Scientist: The target is a heme-binding protein: MMIISIRGGLMYKKDVLSLDQVRESMDSMLNKGLEEPNRPIAIAILDDNTNLLNYARMDGCRLNPQGVAIRKAYTAVMFGQNSSDFAQRLKNENRQVTDFGNPSLVAVKGGVVVMSSNGDILGGIGVSGLTAEEDEEIALLGLKALDI

The starting design is an antibody Fv: VH: DVQLQESGPSLVKPSQTLSLTCSVTGDSITYRFNSWIRKFPGNRLEYMGYVIYSDRTAYNPSLKSRISITRDTSKNQYYLDLNSVTTEDTATYYCANIVTRYWGQGTLVTVSA VL: DIVLTQSPATLSVTPGNSVSLSCRASQSIIRFLHWYQQKSHESPRLLIKFANKLMSGIPSRFSGSGSGTDFTLSINSVETEDFGMYFCQQTVGAIDTFGGGTKLEIK

Predicted complex (target, then binder):
């Protein structure tokens, strides 16, 4: 008899955001934004591979916020930290976002990383169209609605 | 199993600083809304504030000049400092995470001379 | 500050009967309303999150409804273990707030 420990496949499992979680998060952030329809926002939710899970914009949202919302979420996923923290890190290190050679990055508040309790990146949320602080507050509301 | 446990003094004199520690096991505090909540005599609950990733804080405006919430992720602990306490700060203090899924057992803090 | 007003303050009920507890917000909180039960000398226990999502391990006789400003916690066929304090909490504002509570007691 051979003494060999036989193990099954070494596939790993990971948690991913569900459609229900994403819809609840988007709905909550949109409801918040629609309290002020004359101050339109754009909202993006990405998965851990930076693929788009959901996107919405309020009527009248200008072109720049539409793209910046996606870049804020992208930055949060790529660095595993809120875009505000990325911005502060660059300032502390005396670096510019262009040092990374990635035009999709942005060093402005409003991108929030979605992390599991054990530190796995699940995705990111990006909001743009208001002040940087207000954008981040709405993104944090979306994080609460994901119910991680 | 996630557990939160408050520790600190049960008696504090007026004008002193109330300092409490929340020790967390079974979950990392790093990516949570690390919160303090207190329950006054008469069953009124008051949310005091939180600290979240990157040490971002939010405090109840009624406490903003007196409150500080900090954390040490290497110890998986977070802390409450409440300055200049009065007898009106007598309450049971709870640590909890958002959306308050897990609460500590609570610690009664009495403020009296 | 978002004020949550719970009513009634006290509700006396005979086990087996059904009850409804009200929580009203001073402004819209969307569905960011959570219900807790607290028994004497215990920490609050989360029953319902986001207005109507029953927590795992909570009996199905508990249910929640509402959105915006008016919310209801319903207990179908109250059992003796259900007596205690019930609180609502909102998490949409910059700082959470709680209602004043409803005491559910045996009639």
């Amino acid at each position: 008899m051979m003494i060999i420990s036989i193990r099954g496949g070494l596939m790993y499992k990971k948690d991913v955001l569900s459609l229900d979680q994403v819809r609840e998060s988007m709905d909550s952030m949109l409801n918040k934004g629609l309290e002020e329809p004359n101050r339109p926002i754009a909202i993006a939710i990405l998965d851990d591979n930076t693929n788009l899970l959901n996107y919405a914009r309020m009527d009248g949202c200008r072109l720049n916020p539409q793209g910046v919302a996606i870049r804020k979420a992208y930055t949060a996923v790529m660095f595993g930290q809120n875009s505000s923290d990325f911005a502060q890190r660059l300032k502390n290190e005396n670096r510019q976002v262009t040092d990374f050679g990635n035009p999709s990055l942005v060093a402005v508040k409003g991108g929030v990383v979605v992390m599991s309790s054990n530190g796995d990146i699940l995705g990111g949320i990006g909001v743009s169209g208001l002040t940087a602080e207000e954008d981040e507050e709405i993104a944090l509301l979306g994080l609460k609605a994901l119910d991680i | 199993d996630v557990q939160l446990q408050e520790s600190g003094p049960s008696l504090v004199k007026p004008s002193q600083t109330l300092s409490l520690t929340c020790s967390v096991t079974g979950d990392s505090i790093t990516y949570r809304f690390n919160s303090w909540i207190r329950k006054f005599p008469g069953n009124r609950l008051e949310y005091m504030g939180y600290v979240i990733y990157s040490d971002r804080t939010a405090y109840n405006p009624s406490l903003k000049s007196r409150i500080s919430i900090t954390r040490d992720t290497s110890k998986n602990q977070y802390y409450l400092d409440l300055n200049s306490v009065t007898t009106e700060d007598t309450a049971t203090y709870y640590c909890a995470n958002i959306v308050t899924r897990y609460w500590g057992q609570g610690t009664l803090v009495t403020v009296s001379a | 500050d978002i004020v949550l007003t719970q009513s009634p303050a006290t509700l006396s009920v005979t086990p087996g009967n059904s009850v409804s507890l009200s929580c009203r917000a001073s402004q819209s909180i969307i569905r960011f309303l959570h219900w807790y039960q607290q028994k004497s000398h215990e920490s609050p226990r989360l029953l319902i999150k986001f207005a109507n999502k029953l927590m795992s391990g909570i009996p199905s006789r508990f249910s929640g409804s509402g959105s915006g400003t008016d919310f209801t916690l319903s207990i179908n066929s109250v059992e003796t273990e259900d007596f205690g304090m019930y609180f609502c909490q909102q998490t949409v504002g910059a700082i959470d707030t709680f209602g004043g509570g409803t005491k559910l007691e045996i009639k």

How does it sit?

Colleague: Every structure and outcome here is computed, not measured. H: and L: mark the binder's heavy and light chains, numbered sequentially, and unprefixed residues are the target's. The Fv lies mainly along the target's last helix and tail. H:F33 rests against L143 and K144, H:R56 pairs with E136, and L:K49 with D147. L:F32 bridges to a second helix at S28.

Scientist: With H:F33R in the binder, is the predicted complex more or less stable?

Colleague: Less stable. This CDR-H1 phenylalanine covers L143 and K144, and with arginine no reliable pose emerges. A positive charge probably sits badly beside a leucine and a lysine.

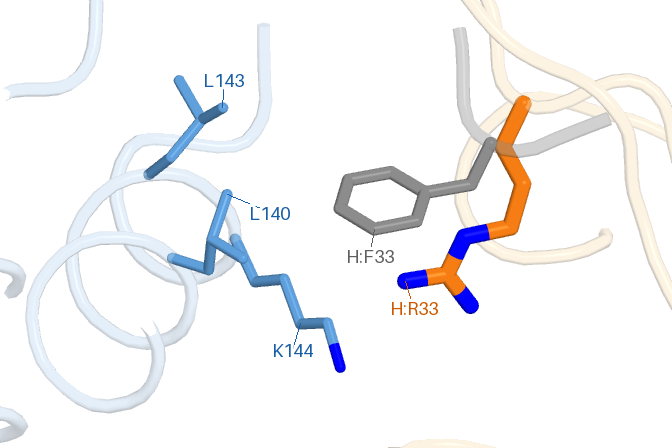
H:F33R near L140, L143 and K144, with the old side chain gray, the new one orange and target residues blue. The close-ups each come from a single predicted structure, whose polar contacts are dashed; the description keeps to bonds found in a majority of the models.

Scientist: Tell me what L:D96Y does to predicted affinity.

Colleague: Lowers it. The CDR-L3 aspartate only grazes K144, yet tyrosine leaves the docking uncertain. Losing a negative charge near that lysine may matter, as may the added bulk.

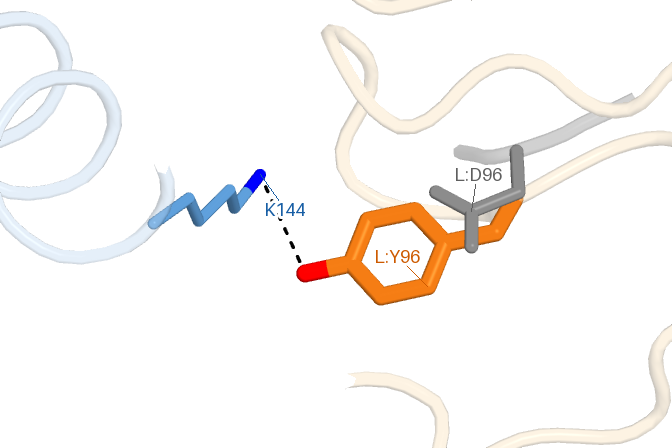
L:D96Y beside K144.

Scientist: Characterise the modelled effect of H:Y31E on binding.

Colleague: Unfavourable. The CDR-H1 tyrosine lies against M115 and G119, while the glutamate variant has no dependable placement. A charged group is presumably a poor cover for methionine.

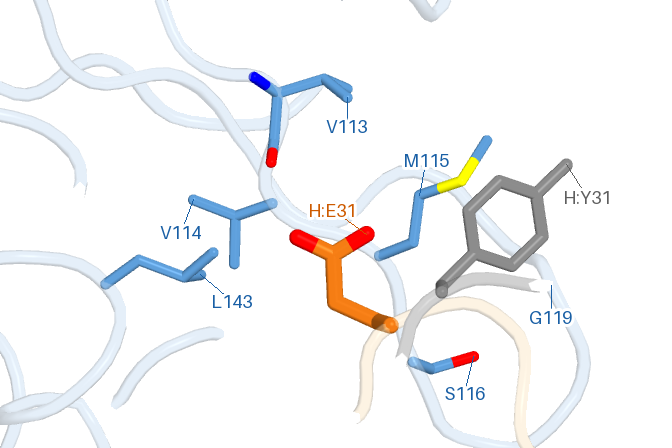
H:Y31E with V113 through S116, G119 and L143.

Scientist: Consider H:F33L. Does it raise, lower or preserve predicted binding?

Colleague: Lowers it, with no trustworthy pose. Leucine is nonpolar too, so the L143 and K144 patch seems to need the ring's size or shape.

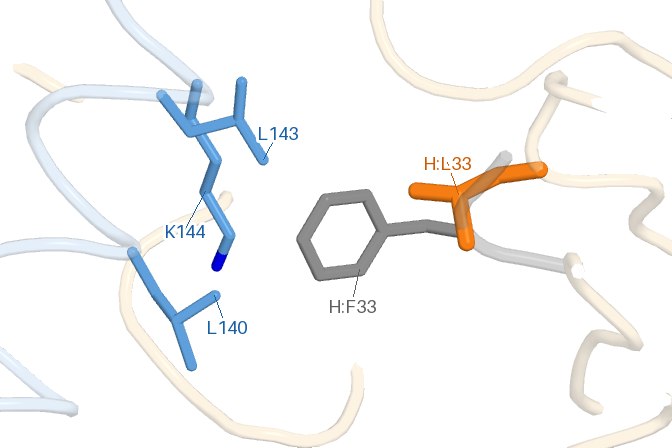
H:F33L near L140, L143 and K144.

Scientist: Is H:R56F expected to disrupt association?

Colleague: No, it strongly promotes it. This CDR-H2 position gives up its salt bridge to E136, keeps L140 and gains E137. A ring probably covers the leucine and the glutamate's carbon stem better than a flexible arginine. Elsewhere, L:F32 reaches E24, L:T91 leans on K144, and the L:A94 backbone hydrogen-bonds to that lysine. This becomes the baseline.

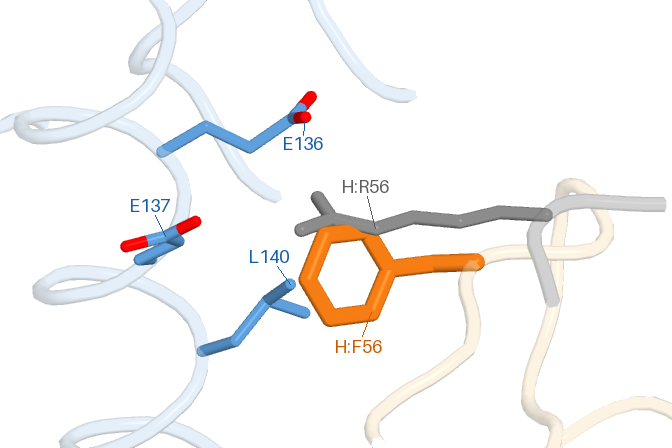
H:R56F with E136, E137 and L140.

Scientist: Would H:Y53F make the modelled complex more or less stable?

Colleague: Much less stable. In this baseline, the CDR-H2 tyrosine touches N82, V113 and L143 and hydrogen-bonds to the V113 backbone. Phenylalanine keeps the packing but loses the bond, which points to the hydroxyl as an anchor.

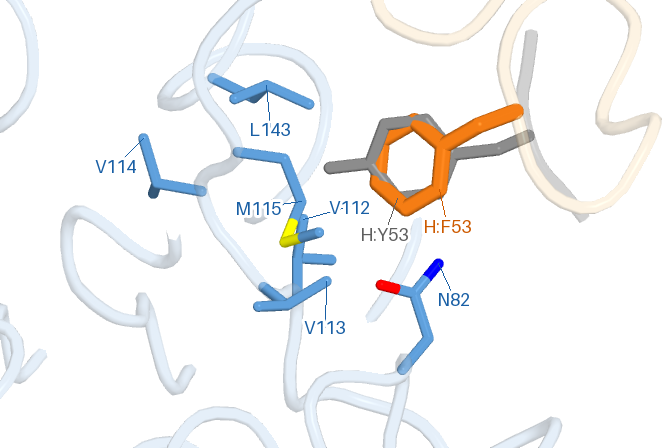
H:Y53F among N82, V112 through M115, and L143.

Scientist: What does L:K53Y do to predicted affinity?

Colleague: Leaves it about unchanged, so the baseline stays. The CDR-L2 lysine forms salt bridges with D20 and E24, whereas tyrosine makes no lasting contact. Those pairs may be too exposed to water to contribute much.

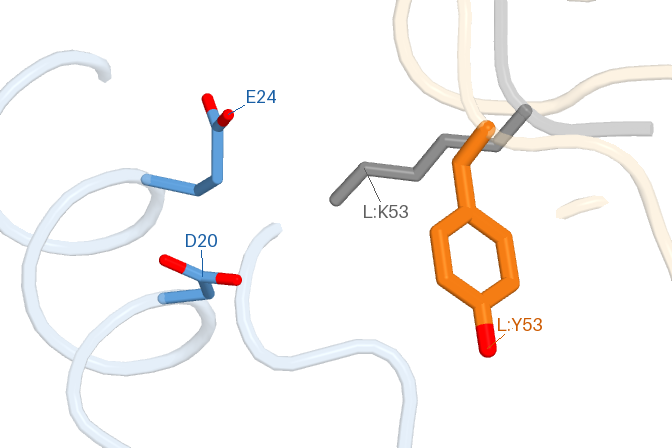
L:K53Y near D20 and E24.

Scientist: Characterise the computed effect of H:F33M.

Colleague: Strongly unfavourable, and the binder has no convincing placement. Flexible methionine apparently cannot replace a flat ring against L143 and K144.

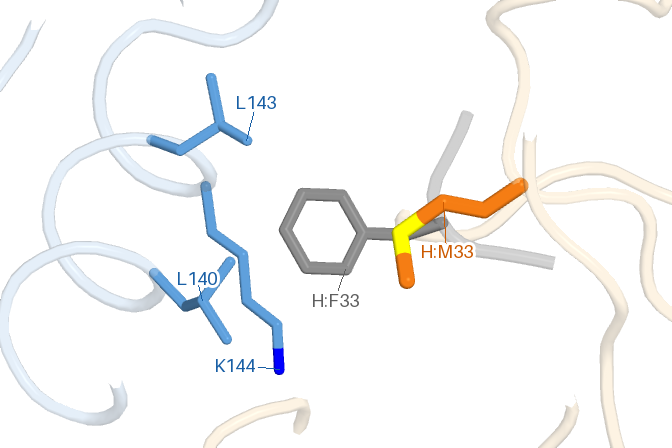
H:F33M near L140, L143 and K144.

Scientist: Consider L:V92I. Does predicted binding rise, fall or hold?

Colleague: It rises. In CDR-L3, valine now only brushes S28, N31 and L141, while isoleucine settles against N31. The extra carbon plausibly closes a gap. L:K53 loses its E24 bridge and L:T91 its packing against K144, but this is the new baseline.

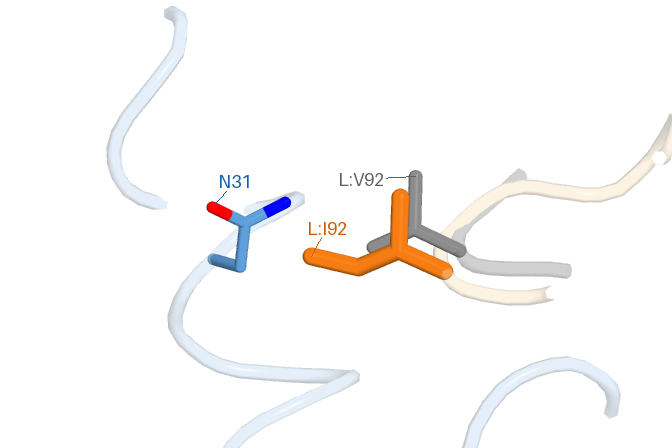
L:V92I beside N31.

Scientist: Does H:Y53H disrupt the modelled association?

Colleague: Yes. Histidine keeps N82 but loses V113, L143 and the backbone hydrogen bond, probably because it is too short. Some contacts appear elsewhere, including H:I52 with L140, but the L:G93 and L:A94 backbones let go of K144.

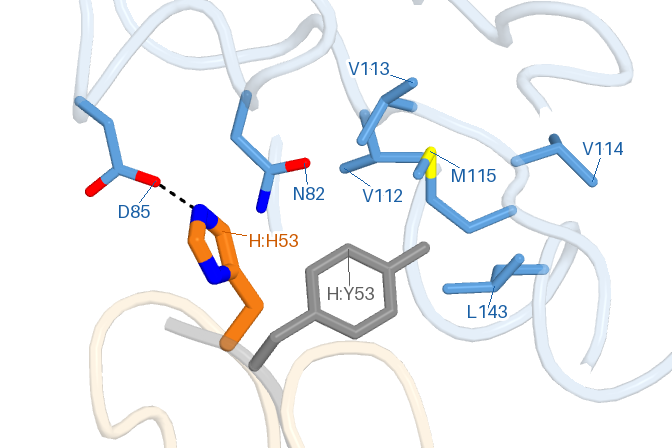
H:Y53H with N82, D85, V112 through M115, and L143.

Scientist: With L:R31N, is the predicted complex more or less stable?

Colleague: Much less stable, with no reliable pose. This CDR-L1 arginine pairs with both E24 and D27. Short, neutral asparagine cannot form those salt bridges, which seem to matter far more than those of L:K53.

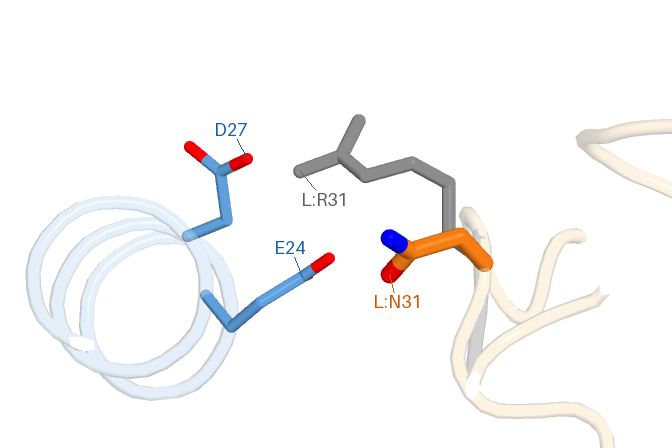
L:R31N near E24 and D27, with the variant overlaid on the earlier design's pose.

Scientist: Tell me what L:I30S does to expected affinity.

Colleague: Lowers it. The CDR-L1 isoleucine rests against D27 and N31. Serine hydrogen-bonds to D27 instead, and H:V99 gains contact with D147 and I148. Even on this polar helix, covering surface appears worth more than that bond.

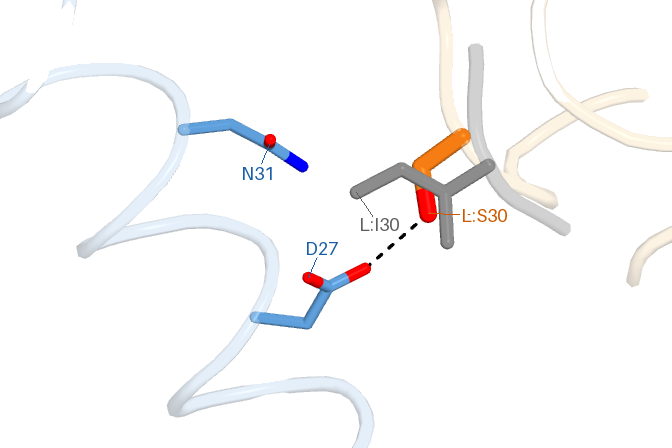
L:I30S with D27 and N31.

Scientist: Characterise the predicted effect of H:F33L on the current baseline.

Colleague: Strongly unfavourable. Here leucine touches K144 but misses L143, and the L:G93 and L:A94 backbone bonds to K144 disappear. H:V99 and H:R101 pick up D147, without compensating. The ring may also help position K144 for the light chain.

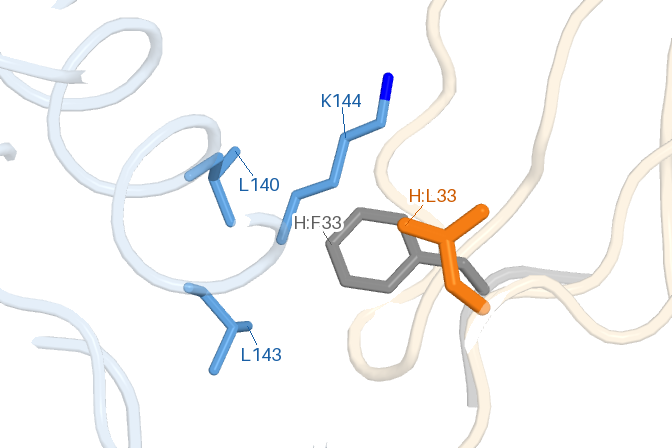
H:F33L near L140, L143 and K144.

Scientist: Consider H:V99N/L:F32H/L:A94Y. Does it raise, lower or preserve modelled binding?

Colleague: Raises it, and it becomes the baseline. In CDR-H3, H:V99 hardly reaches D147, whereas asparagine hydrogen-bonds to it and to the I148 backbone. L:H32 keeps E24 and S28, loses A145 and adds a hydrogen bond to E24. L:Y94 trades the backbone bond to K144 for packing against K32, E137 and L141. Meanwhile H:Y53 slips off L143, and H:I98 off K144. Each substitution looks chemically suitable, but none can be credited alone.

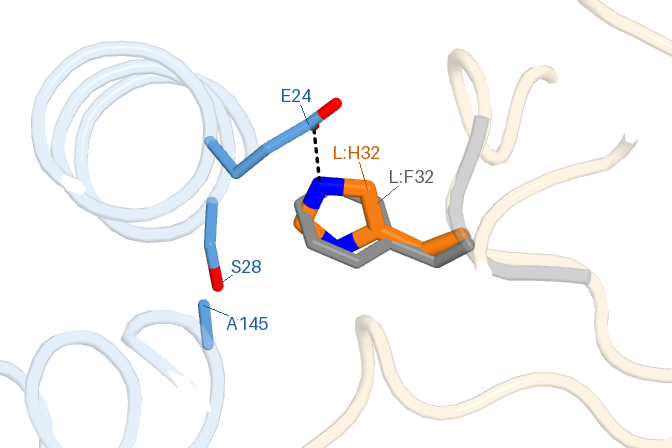
L:F32H with E24, S28 and A145.

Scientist: Is H:Y50K predicted to disrupt association?

Colleague: Yes. The CDR-H2 tyrosine only skims L140, but lysine brings a positive charge close to K144, and repulsion is the likely cost. H:F56 also loses E137, and H:N99 its bond to I148.

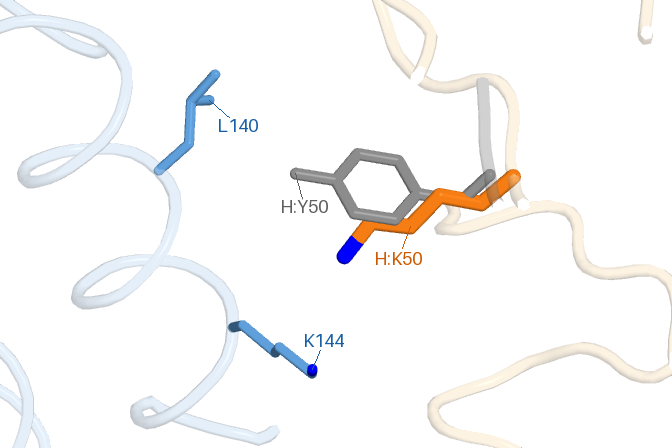
H:Y50K near L140 and K144.

Scientist: Would L:S28A leave the computed complex more or less stable?

Colleague: About equally stable, and the baseline stands. Serine and alanine both merely graze N31 from CDR-L1, so the hydroxyl seems to add little.

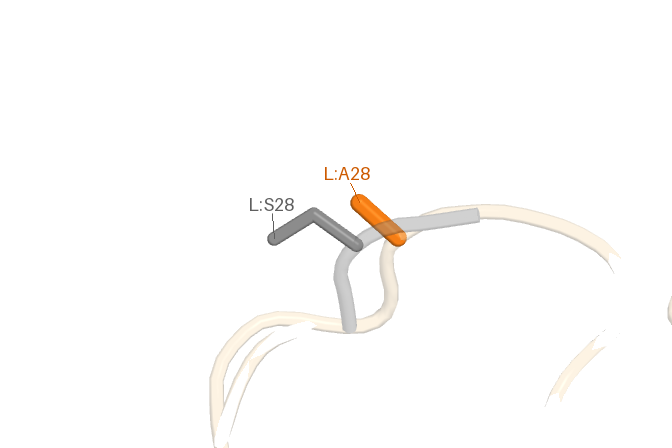
L:S28A, with no target residue close enough to draw.

Scientist: What does L:F50Y/L:I92N/L:D96L do to predicted affinity?

Colleague: Lowers it sharply. In CDR-L2, L:Y50 keeps E24 and D147 and adds a hydrogen bond to the A145 backbone. But L:N92 loosens the fit against S28 and N31, and L:L96 replaces what is now a salt bridge to K144 with simple packing. H:N99 loses both hydrogen bonds, though others form elsewhere in the light chain. The blame cannot be assigned to one substitution.

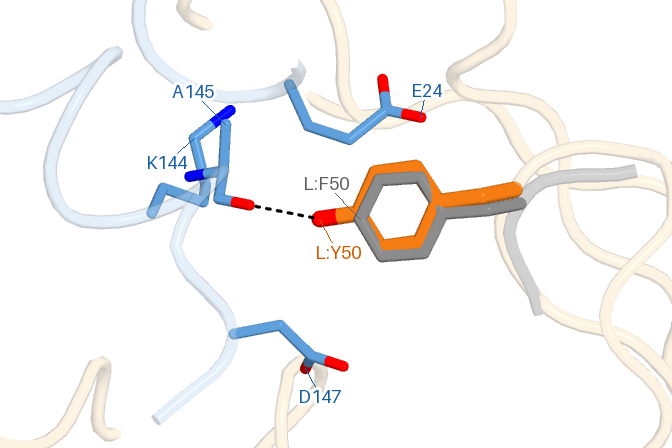
L:F50Y with E24, K144, A145 and D147.

Scientist: Which design comes out best overall?

Colleague: The one carrying H:R56F/H:V99N/L:F32H/L:V92I/L:A94Y, predicted to bind far better than the start, with a confidently modelled interface: VH: DVQLQESGPSLVKPSQTLSLTCSVTGDSITYRFNSWIRKFPGNRLEYMGYVIYSDFTAYNPSLKSRISITRDTSKNQYYLDLNSVTTEDTATYYCANINTRYWGQGTLVTVSA VL: DIVLTQSPATLSVTPGNSVSLSCRASQSIIRHLHWYQQKSHESPRLLIKFANKLMSGIPSRFSGSGSGTDFTLSINSVETEDFGMYFCQQTIGYIDTFGGGTKLEIK

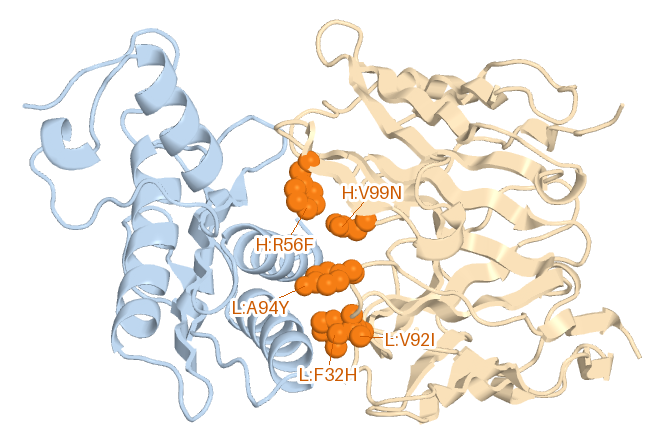
The final complex, with the target pale blue, the binder pale orange and side chains that differ from the start as orange spheres.

Scientist: So what does this target want from a binder?

Colleague: The predictions favour aromatic rings along its last helix: H:F33 over L143 and K144, and H:F56 over E137 and L140. They favour H:Y31 against M115, and isoleucines at L:30 and L:92 against N31.

They also favour well-placed polar groups: L:D96 opposite K144, L:R31 facing E24 and D27, and the H:Y53 hydroxyl, although those last two residues are not among the final model's clear contacts. H:N99 at the tail, L:H32 at E24 and L:Y94 over L141 are supported only as a set. L:K53 and L:S28 each tolerate the substitution tried.

The models argue against positive charge near K144, giving up the H:F33 ring, and trading snug packing for a small polar side chain.